The target is a WYL domain-containing protein from Martelella, possibly just one domain of it: MTTFFQTMRLLWIDAAVQSEQALLRRADICQTFDISISQAALDLRQFQTAFPGRLEYDRSAKGYRAAAQSMPSFPECEPATIRTSTASIAIAKKRLDRAKGGAA

The starting binder is a 113-residue nanobody (VHH): EVQLVESGGGVVQPGGSLRLSCVASRISIALRVMAWYRQTPGNQRDWLATINSRSQSGYADSVKGRFTVSRDNAKNTVYLQMNSLRPEDTALYYCRDSLFDYWGQGTLVTVSS

Modelled complex:
Amino acid sequence: MTTFFQTMRLLWIDAAVQSEQALLRRADICQTFDISISQAALDLRQFQTAFPGRLEYDRSAKGYRAAAQSMPSFPECEPATIRTSTASIAIAKKRLDRAKGGAA
Amino acid sequence: EVQLVESGGGVVQPGGSLRLSCVASRISIALRVMAWYRQTPGNQRDWLATINSRSQSGYADSVKGRFTVSRDNAKNTVYLQMNSLRPEDTALYYCRDSLFDYWGQGTLVTVSS
Repeated sequence: MTTFFQTMRLLWIDAAVQSEQALLRRADICQTFDISISQAALDLRQFQTAFPGRLEYDRSAKGYRAAAQSMPSFPECEPATIRTSTASIAIAKKRLDRAKGGAA
Repeated sequence: EVQLVESGGGVVQPGGSLRLSCVASRISIALRVMAWYRQTPGNQRDWLATINSRSQSGYADSVKGRFTVSRDNAKNTVYLQMNSLRPEDTALYYCRDSLFDYWGQGTLVTVSS
């Protein structure tokens, strides 16, 4: 069962590879959501399990791209909207965490 | 409880066609990503096809050009049209809700002369 935040990260992964030259690395997930590299790796594994044939690994660029002729898993979610929304949520979450005295 | 029920399996000769159906209950498939898999004894379930909420679809190389996935949201049903069937297509075929990991019980397809 996927949590809300994990679902949000999966939506973002789908959107992040829709751009023509998009290359997605685990570090991009970490930076966007302020999560560990282990969690980003888990997110990618879960994405590939749920949506086989959506991603392919580019060994020379050391990152993920949309597989040739694959289709978005979430076509209602526009990439620009997802990027803007997740940036806003991430900023708000950081401010909320700081207001609680720095507890995670 | 969410249920996915596959039907339409049977025995068919090589080169033949079958149309599988997957009827969902207690969920609407309209905004969901649905998929077809198949399984032979002793092996993992193999992904075959996926269809998103806008009826855009993707296929495994082994079935591309022979199988077509489609959806009818009014009937809450996903279909798999299987053409040019081969003996190696003999398997138990499953429907899946990709994101929430709901599976059906499967429908058996046997391709035999």

Residues are numbered sequentially along each chain, not by an antibody scheme. Every structure and every effect on binding here comes from calculation, and none from measurement.

The nanobody sits mainly against two loop stretches of the target, one around F51 and the other running from M71 to E76. Its V33 in CDR1 touches target F51 and S73, while framework W47 rests on target P52 and G53. In CDR2, N52 hydrogen bonds to the backbone of target P72, S53 hydrogen bonds to target E76, N52 and R54 lie against target P75, and Q56 meets target M71. In CDR3, R96 hydrogen bonds to the backbone of target T49, S98 touches target F51, and L99 contacts target F51 and F74.

Each step makes one substitution in the parent sequence, meaning the best design so far, and is judged against that parent.

## Step 1: S98 in CDR3

Changing S to P at position 98 makes predicted binding much stronger. The serine touches only target F51, whereas the proline lies against both A50 and F51. Its nonpolar ring suits these neighbors and also restricts the backbone, so it may help hold CDR3 in a useful shape. The gain comes even though binder V33 loses target S73 and binder R96 loses its hydrogen bond to target T49. P98 becomes part of the parent sequence.

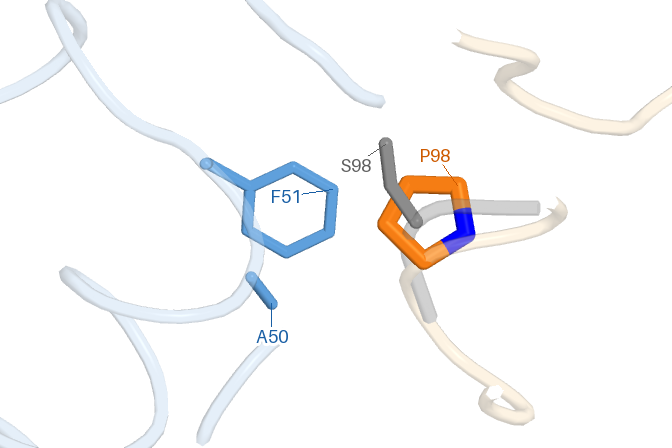
S to P at position 98 beside target A50 and F51, with the old side chain in gray, the new one in orange and target residues in blue. In every panel, a dashed line is a polar contact in that particular model; some don't hold up in repeat predictions, and the text doesn't count them.

## Step 2: L99 in CDR3

The substitution L to I at position 99 is strongly disfavored by the calculation. In the parent, the leucine sits among target T7, L10, F51 and F74, a largely hydrophobic patch where helix and loops meet. With isoleucine, no reliable binding arrangement emerges. The two residues are the same size, but isoleucine branches closer to the backbone, which suggests that shape matters here. L99 stays.

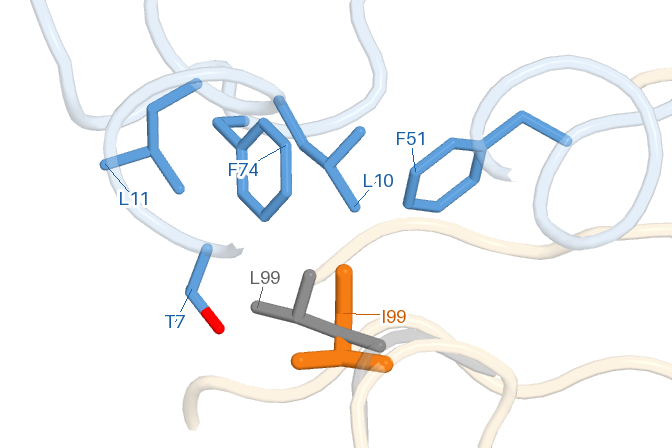
L to I at position 99, with target T7, L10, L11, F51 and F74.

## Step 3: N52 in CDR2

With N to L at position 52, the modelled interaction gets much weaker. The asparagine hydrogen bonds to the backbone of target P72 and touches S73 and P75, while the leucine variant cannot be placed with confidence. Leucine has a similar outline but no amide, so the likely cost is a lost hydrogen bond and a polar backbone group left facing hydrocarbon. The parent keeps N52.

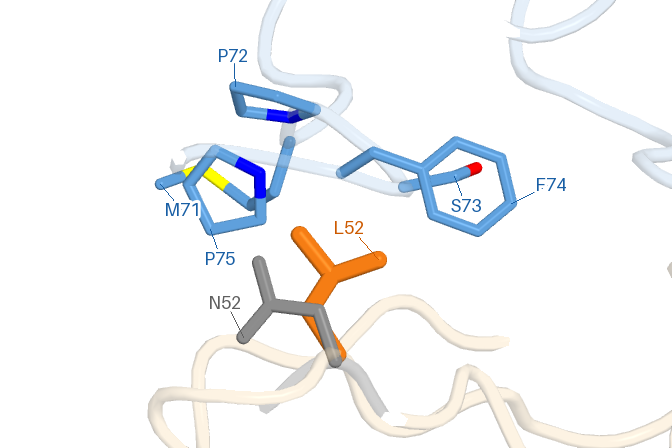
N to L at position 52, with the variant laid onto the parent's pose beside target M71, P72, S73, F74 and P75.

## Step 4: S53 in CDR2

Predicted binding is far weaker after S to M at position 53. The serine hydrogen bonds to target E76, and a small hydroxyl is a natural partner for a carboxylate. Methionine is longer and has no comparable donor. Its variant yields no dependable pose, so the loss of that pairing is only a plausible explanation. S53 is retained.

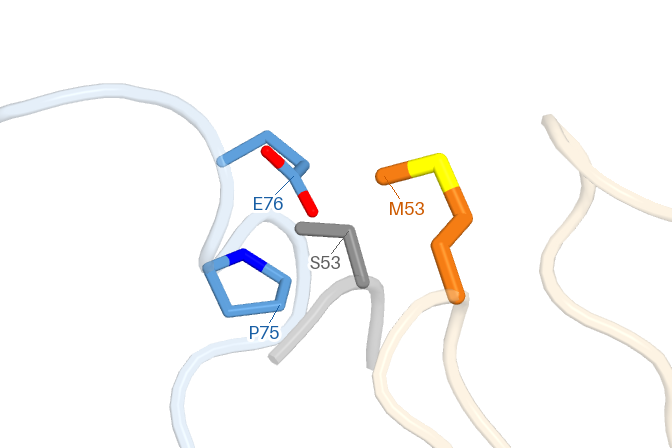
S to M at position 53, near target P75 and E76.

## Step 5: R54 in CDR2

The calculation heavily disfavors R to Y at position 54. In this parent, the arginine lies against target P75 and forms a salt bridge with E76. Tyrosine touches both residues but brings no positive charge. Binder R96 regains its hydrogen bond to the backbone of target T49, yet that does not rescue the design. Charge pairing with E76 appears to be worth more than aromatic contact, and R54 remains.

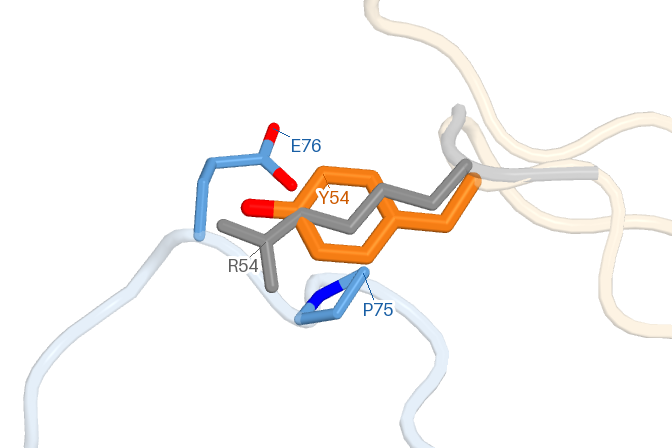
R to Y at position 54, next to target P75 and E76.

## Step 6: L99 in CDR3

Putting in L to T at position 99 weakens the modelled interaction greatly. In place of leucine's contacts with target T7, L10, F51 and F74, there is no trustworthy pose at all. Threonine shares isoleucine's early branch and is also smaller and more polar, so it probably fills this greasy patch poorly. The parent is unchanged.

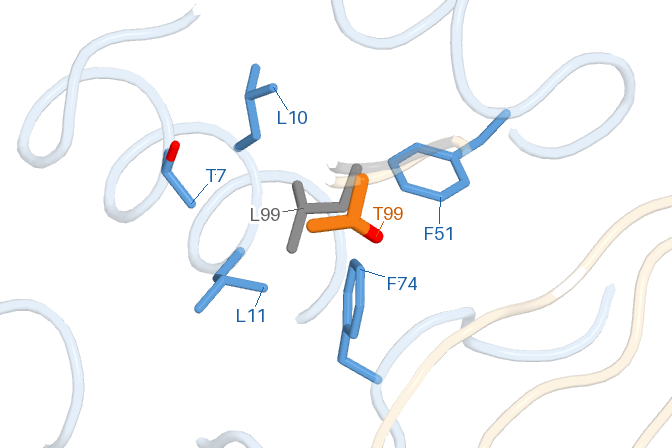
L to T at position 99, with the variant superimposed on the parent's pose among target T7, L10, L11, F51 and F74.

## Step 7: G58 in CDR2

For G to L at position 58, predicted binding is stronger. Glycine has no side chain and makes no consistent contact with the target. Leucine reaches target G53, S70 and M71, spanning both loop stretches. The benefit probably comes from covering unused surface, with the nonpolar M71 side chain as a good partner. L58 joins P98 in the parent sequence.

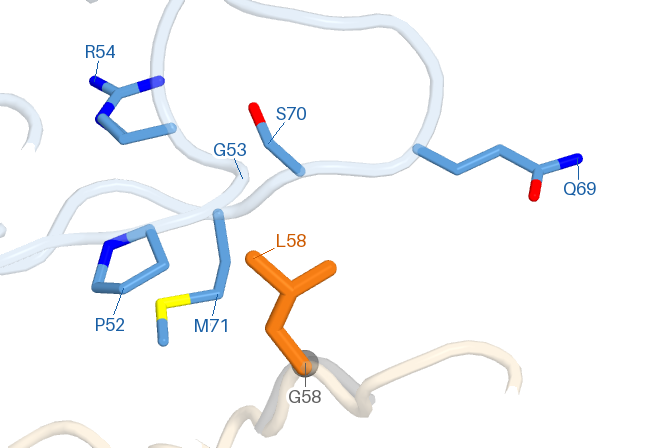
G to L at position 58, with target P52, G53, R54, Q69, S70 and M71.

## Step 8: S57 in CDR2

Swapping S to T at position 57 leaves predicted binding about the same. Both residues only graze target M71. Threonine keeps the hydroxyl and adds a methyl group that seems to find little to do. With no clear gain, the parent keeps S57.

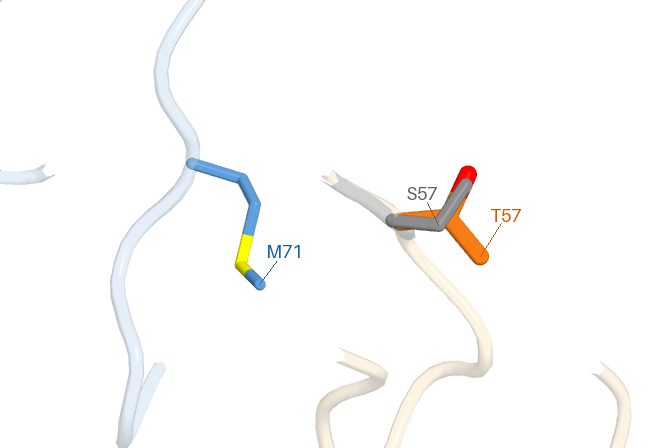
S to T at position 57, near target M71.

## Step 9: Q56 in CDR2

The modelled interaction becomes much weaker with Q to Y at position 56. The glutamine rests against target M71. In the variant the nanobody shifts, and the tyrosine's backbone hydrogen bonds to target Q31 instead. Binder T50 and N52 both lose M71, and N52 also loses P75. A bulky, rigid ring may not fit where the flexible glutamine does, and the new bond is evidently a poor trade. Q56 stays.

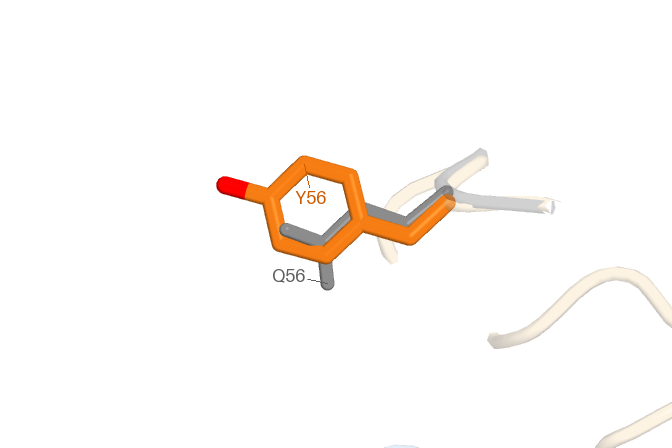
Q to Y at position 56, with the parent laid onto the new pose and no target residue close enough to be drawn.

## Step 10: N52 in CDR2

N to M at position 52 is sharply disfavored by the calculation. The asparagine now touches target M71, S73 and P75 while keeping its bond to the P72 backbone. The methionine variant finds no convincing position on the target. Methionine is more flexible than leucine but equally unable to replace the amide, which again points to the hydrogen bond. It is not carried forward.

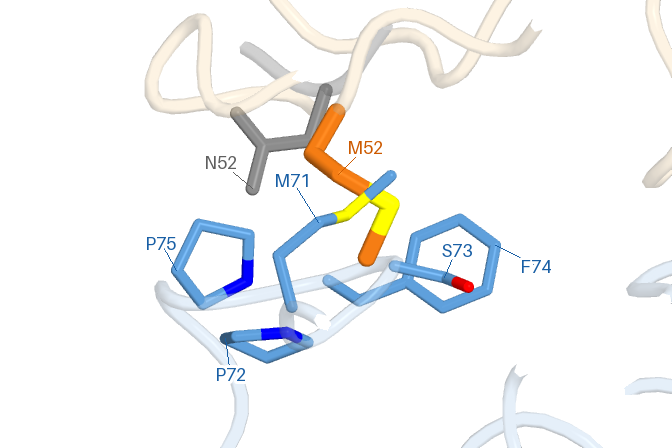
N to M at position 52, with the variant placed on the parent's pose by target M71, P72, S73, F74 and P75.

## Step 11: V33 in CDR1

The calculation is essentially indifferent to V to I at position 33. Valine contacts target F51 and F74, and isoleucine keeps both while adding S73. Meanwhile binder N52 loses target S73 and binder L58 loses target S70, so gains and losses may cancel. Either branched hydrophobic residue seems to suit these aromatic rings. V33 is kept.

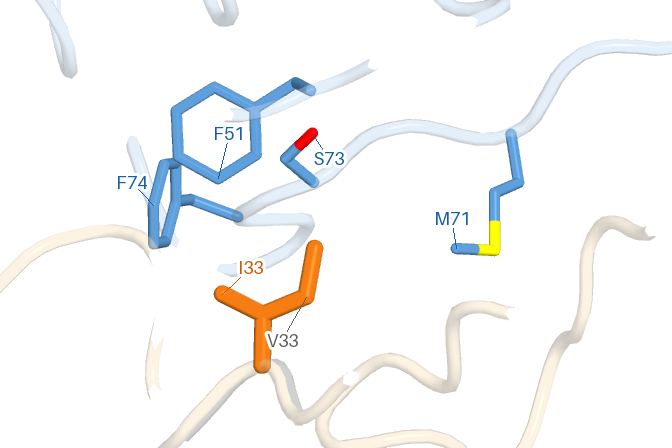
V to I at position 33, with target F51, M71, S73 and F74.

## Step 12: N52 in CDR2

After N to F at position 52, predicted binding drops steeply. The asparagine's bond to target P72 and its contacts with M71, S73 and P75 give way to a complex too uncertain to interpret. Branched, flexible and aromatic replacements have now all fared badly. None can donate the side-chain hydrogen bond, which is the simplest shared explanation, although their extra bulk may contribute. N52 remains.

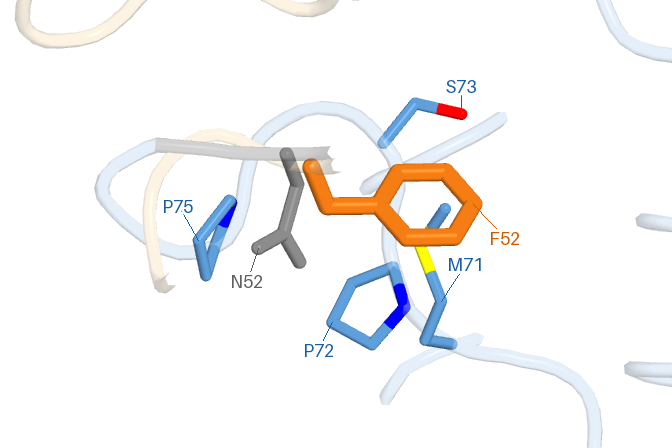
N to F at position 52, with the variant overlaid on the parent's pose near target M71, P72, S73 and P75.

## Step 13: T50 in CDR2

Substituting T to N at position 50 gives far weaker predicted binding. The threonine sits against target M71. With asparagine the nanobody adopts a different pose, in which this residue merely brushes target D28 and Q31. Threonine's compact shape may be needed beside M71, though these contacts do not explain the move. The parent keeps T50.

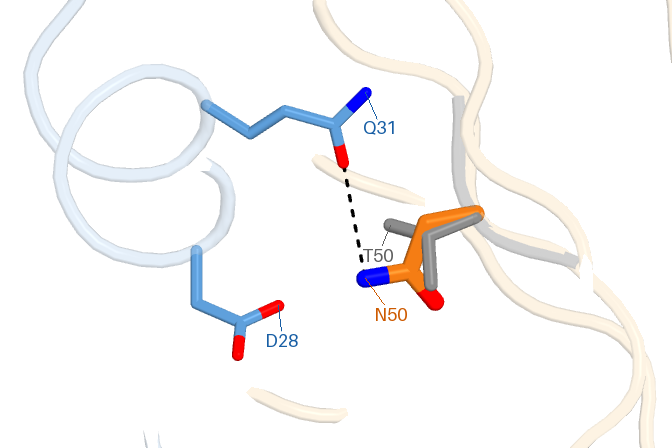
T to N at position 50, with the parent laid onto the new pose near target D28 and Q31.

## Step 14: L99 in CDR3

Tried on the parent that now carries L58, L to I at position 99 is again strongly disfavored by the calculation. Here leucine contacts target T7, L11, F51 and F74. Isoleucine keeps F51 and F74 and makes a backbone hydrogen bond to target T2, but no longer packs against the helix at T7 and L11. Binder R96 recovers its bond to target T49, while binder V33 loses target F74 and binder N52 loses target S73. Leucine's ability to reach both helix and loops looks important, and it stays.

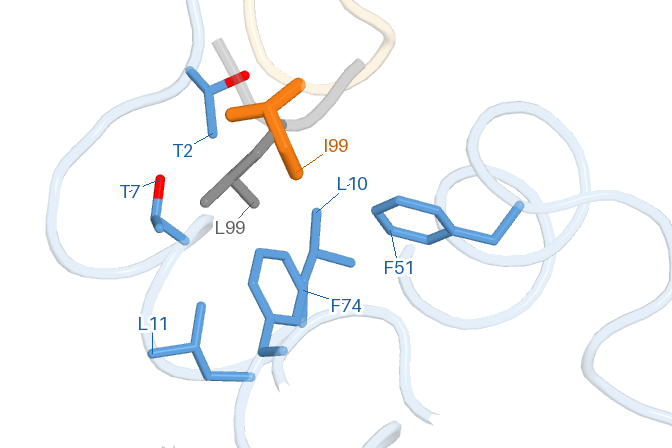
L to I at position 99, with target T2, T7, L10, L11, F51 and F74.

## Step 15: I51 in CDR2

The modelled interaction hardly changes with I to V at position 51. Each side chain has only marginal contact with target M71, so removing a carbon probably costs the interface little. The parent retains I51.

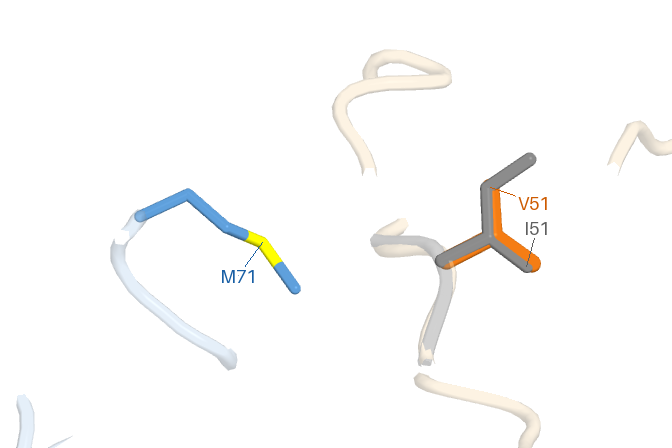
I to V at position 51, near target M71.

## Step 16: T50 in CDR2

T to I at position 50 makes the modelled interaction much weaker. Threonine contacts target M71, whereas the isoleucine variant has no well-supported pose. Isoleucine keeps the branching but is larger and lacks the hydroxyl. Since polar asparagine also fares badly, the position seems to need threonine's particular combination of size, shape and polarity. T50 stays.

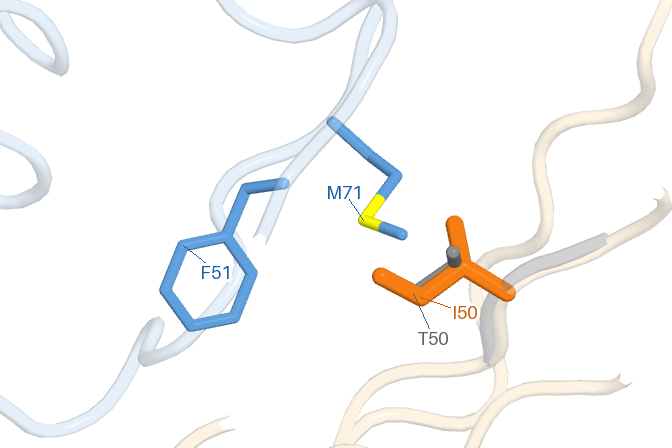
T to I at position 50, with the variant set onto the parent's pose beside target F51 and M71.

## Step 17: L99 in CDR3

Predicted binding is much weaker with L to Y at position 99. Tyrosine hydrogen bonds to target T2 and T7 and lies against A50 and F51, but gives up leucine's contacts with L11 and F74. Elsewhere, binder W47 gains target G53, and binder T50 and Q56 gain hydrogen bonds to the backbones of target P52 and S70, respectively. Binder V33, N52 and L58 lose target F74, S73 and S70, in that order. The extra hydrogen bonds apparently cannot make up for a poorer hydrophobic fit, so L99 is kept.

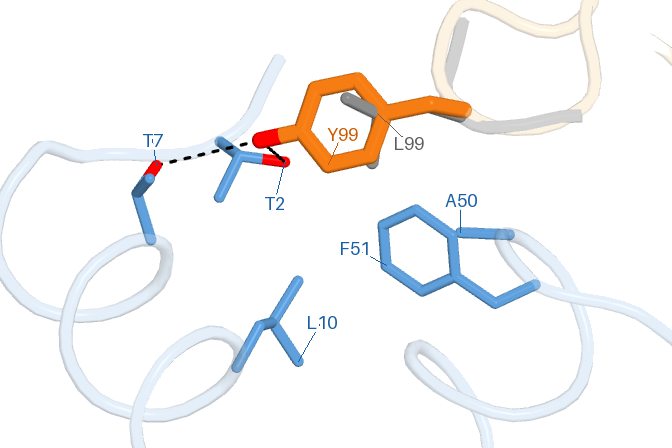
L to Y at position 99, with the parent laid onto the new pose by target T2, T7, L10, A50 and F51.

## Step 18: S53 in CDR2

The calculation disfavors S to V at position 53 by a wide margin. Valine touches target P75 and E76 but cannot make serine's hydrogen bond to E76. Binder R54 and R96 gain bonds to the backbones of target P75 and T49, respectively, while binder L99 loses target L11. As with methionine, a nonpolar side chain seems a poor neighbor for the carboxylate. S53 remains.

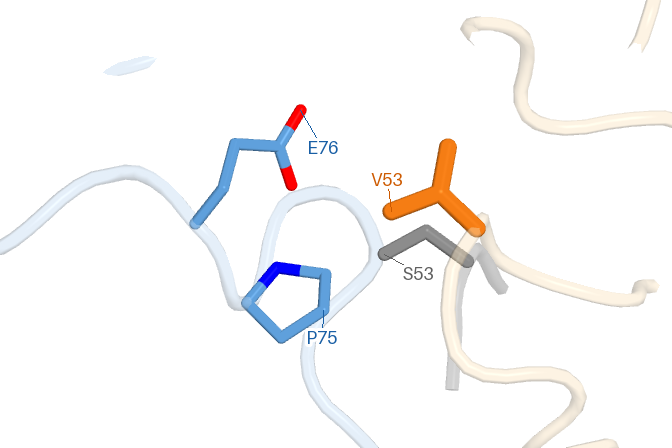
S to V at position 53, next to target P75 and E76.

## What the target wants from a binder

The best design carries S to P at position 98 and G to L at position 58: EVQLVESGGGVVQPGGSLRLSCVASRISIALRVMAWYRQTPGNQRDWLATINSRSQSLYADSVKGRFTVSRDNAKNTVYLQMNSLRPEDTALYYCRDPLFDYWGQGTLVTVSS

Its predicted binding is much stronger than that of the starting design, though confidence in the modelled interface is only moderate.

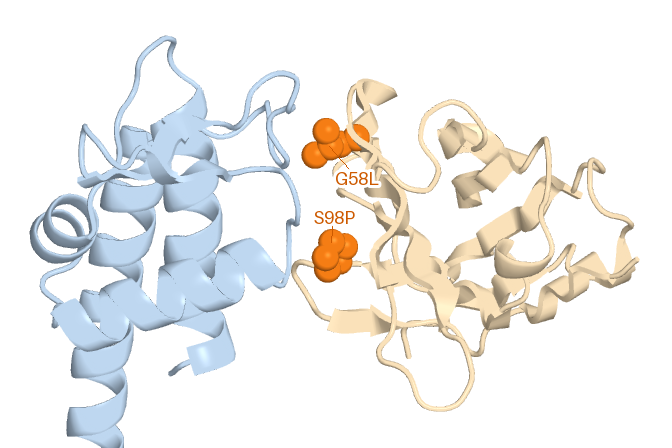
The whole final complex, with the target in pale blue, the binder in pale orange and the substituted side chains P98 and L58 as orange spheres.

The predictions favor a closely fitted nonpolar surface around target F51. That means proline at binder position 98 against target A50 and F51, leucine at 99 reaching target T7, L11, F51 and F74, and valine or isoleucine at 33. Around target M71, they favor leucine at binder position 58, with threonine at 50 and glutamine at 56 left in place.

Along target P72 to E76, the predictions favor polar partners: asparagine at binder position 52 for the P72 backbone, serine at 53 for E76, and arginine at 54, which rests on P75 and pairs with E76 in an earlier parent. Binder positions 51 and 57 lie at the margin and tolerate the conservative changes tried.

On this evidence, avoid hydrophobic replacements at 52 and 53, tyrosine at 54 or 56, asparagine or isoleucine at 50, and isoleucine, threonine or tyrosine at 99. A new hydrogen bond is not enough on its own, since the one from binder R96 to target T49 returns in several disfavored variants. The calculation favors adding well-fitted nonpolar contact while preserving the polar pairings in CDR2.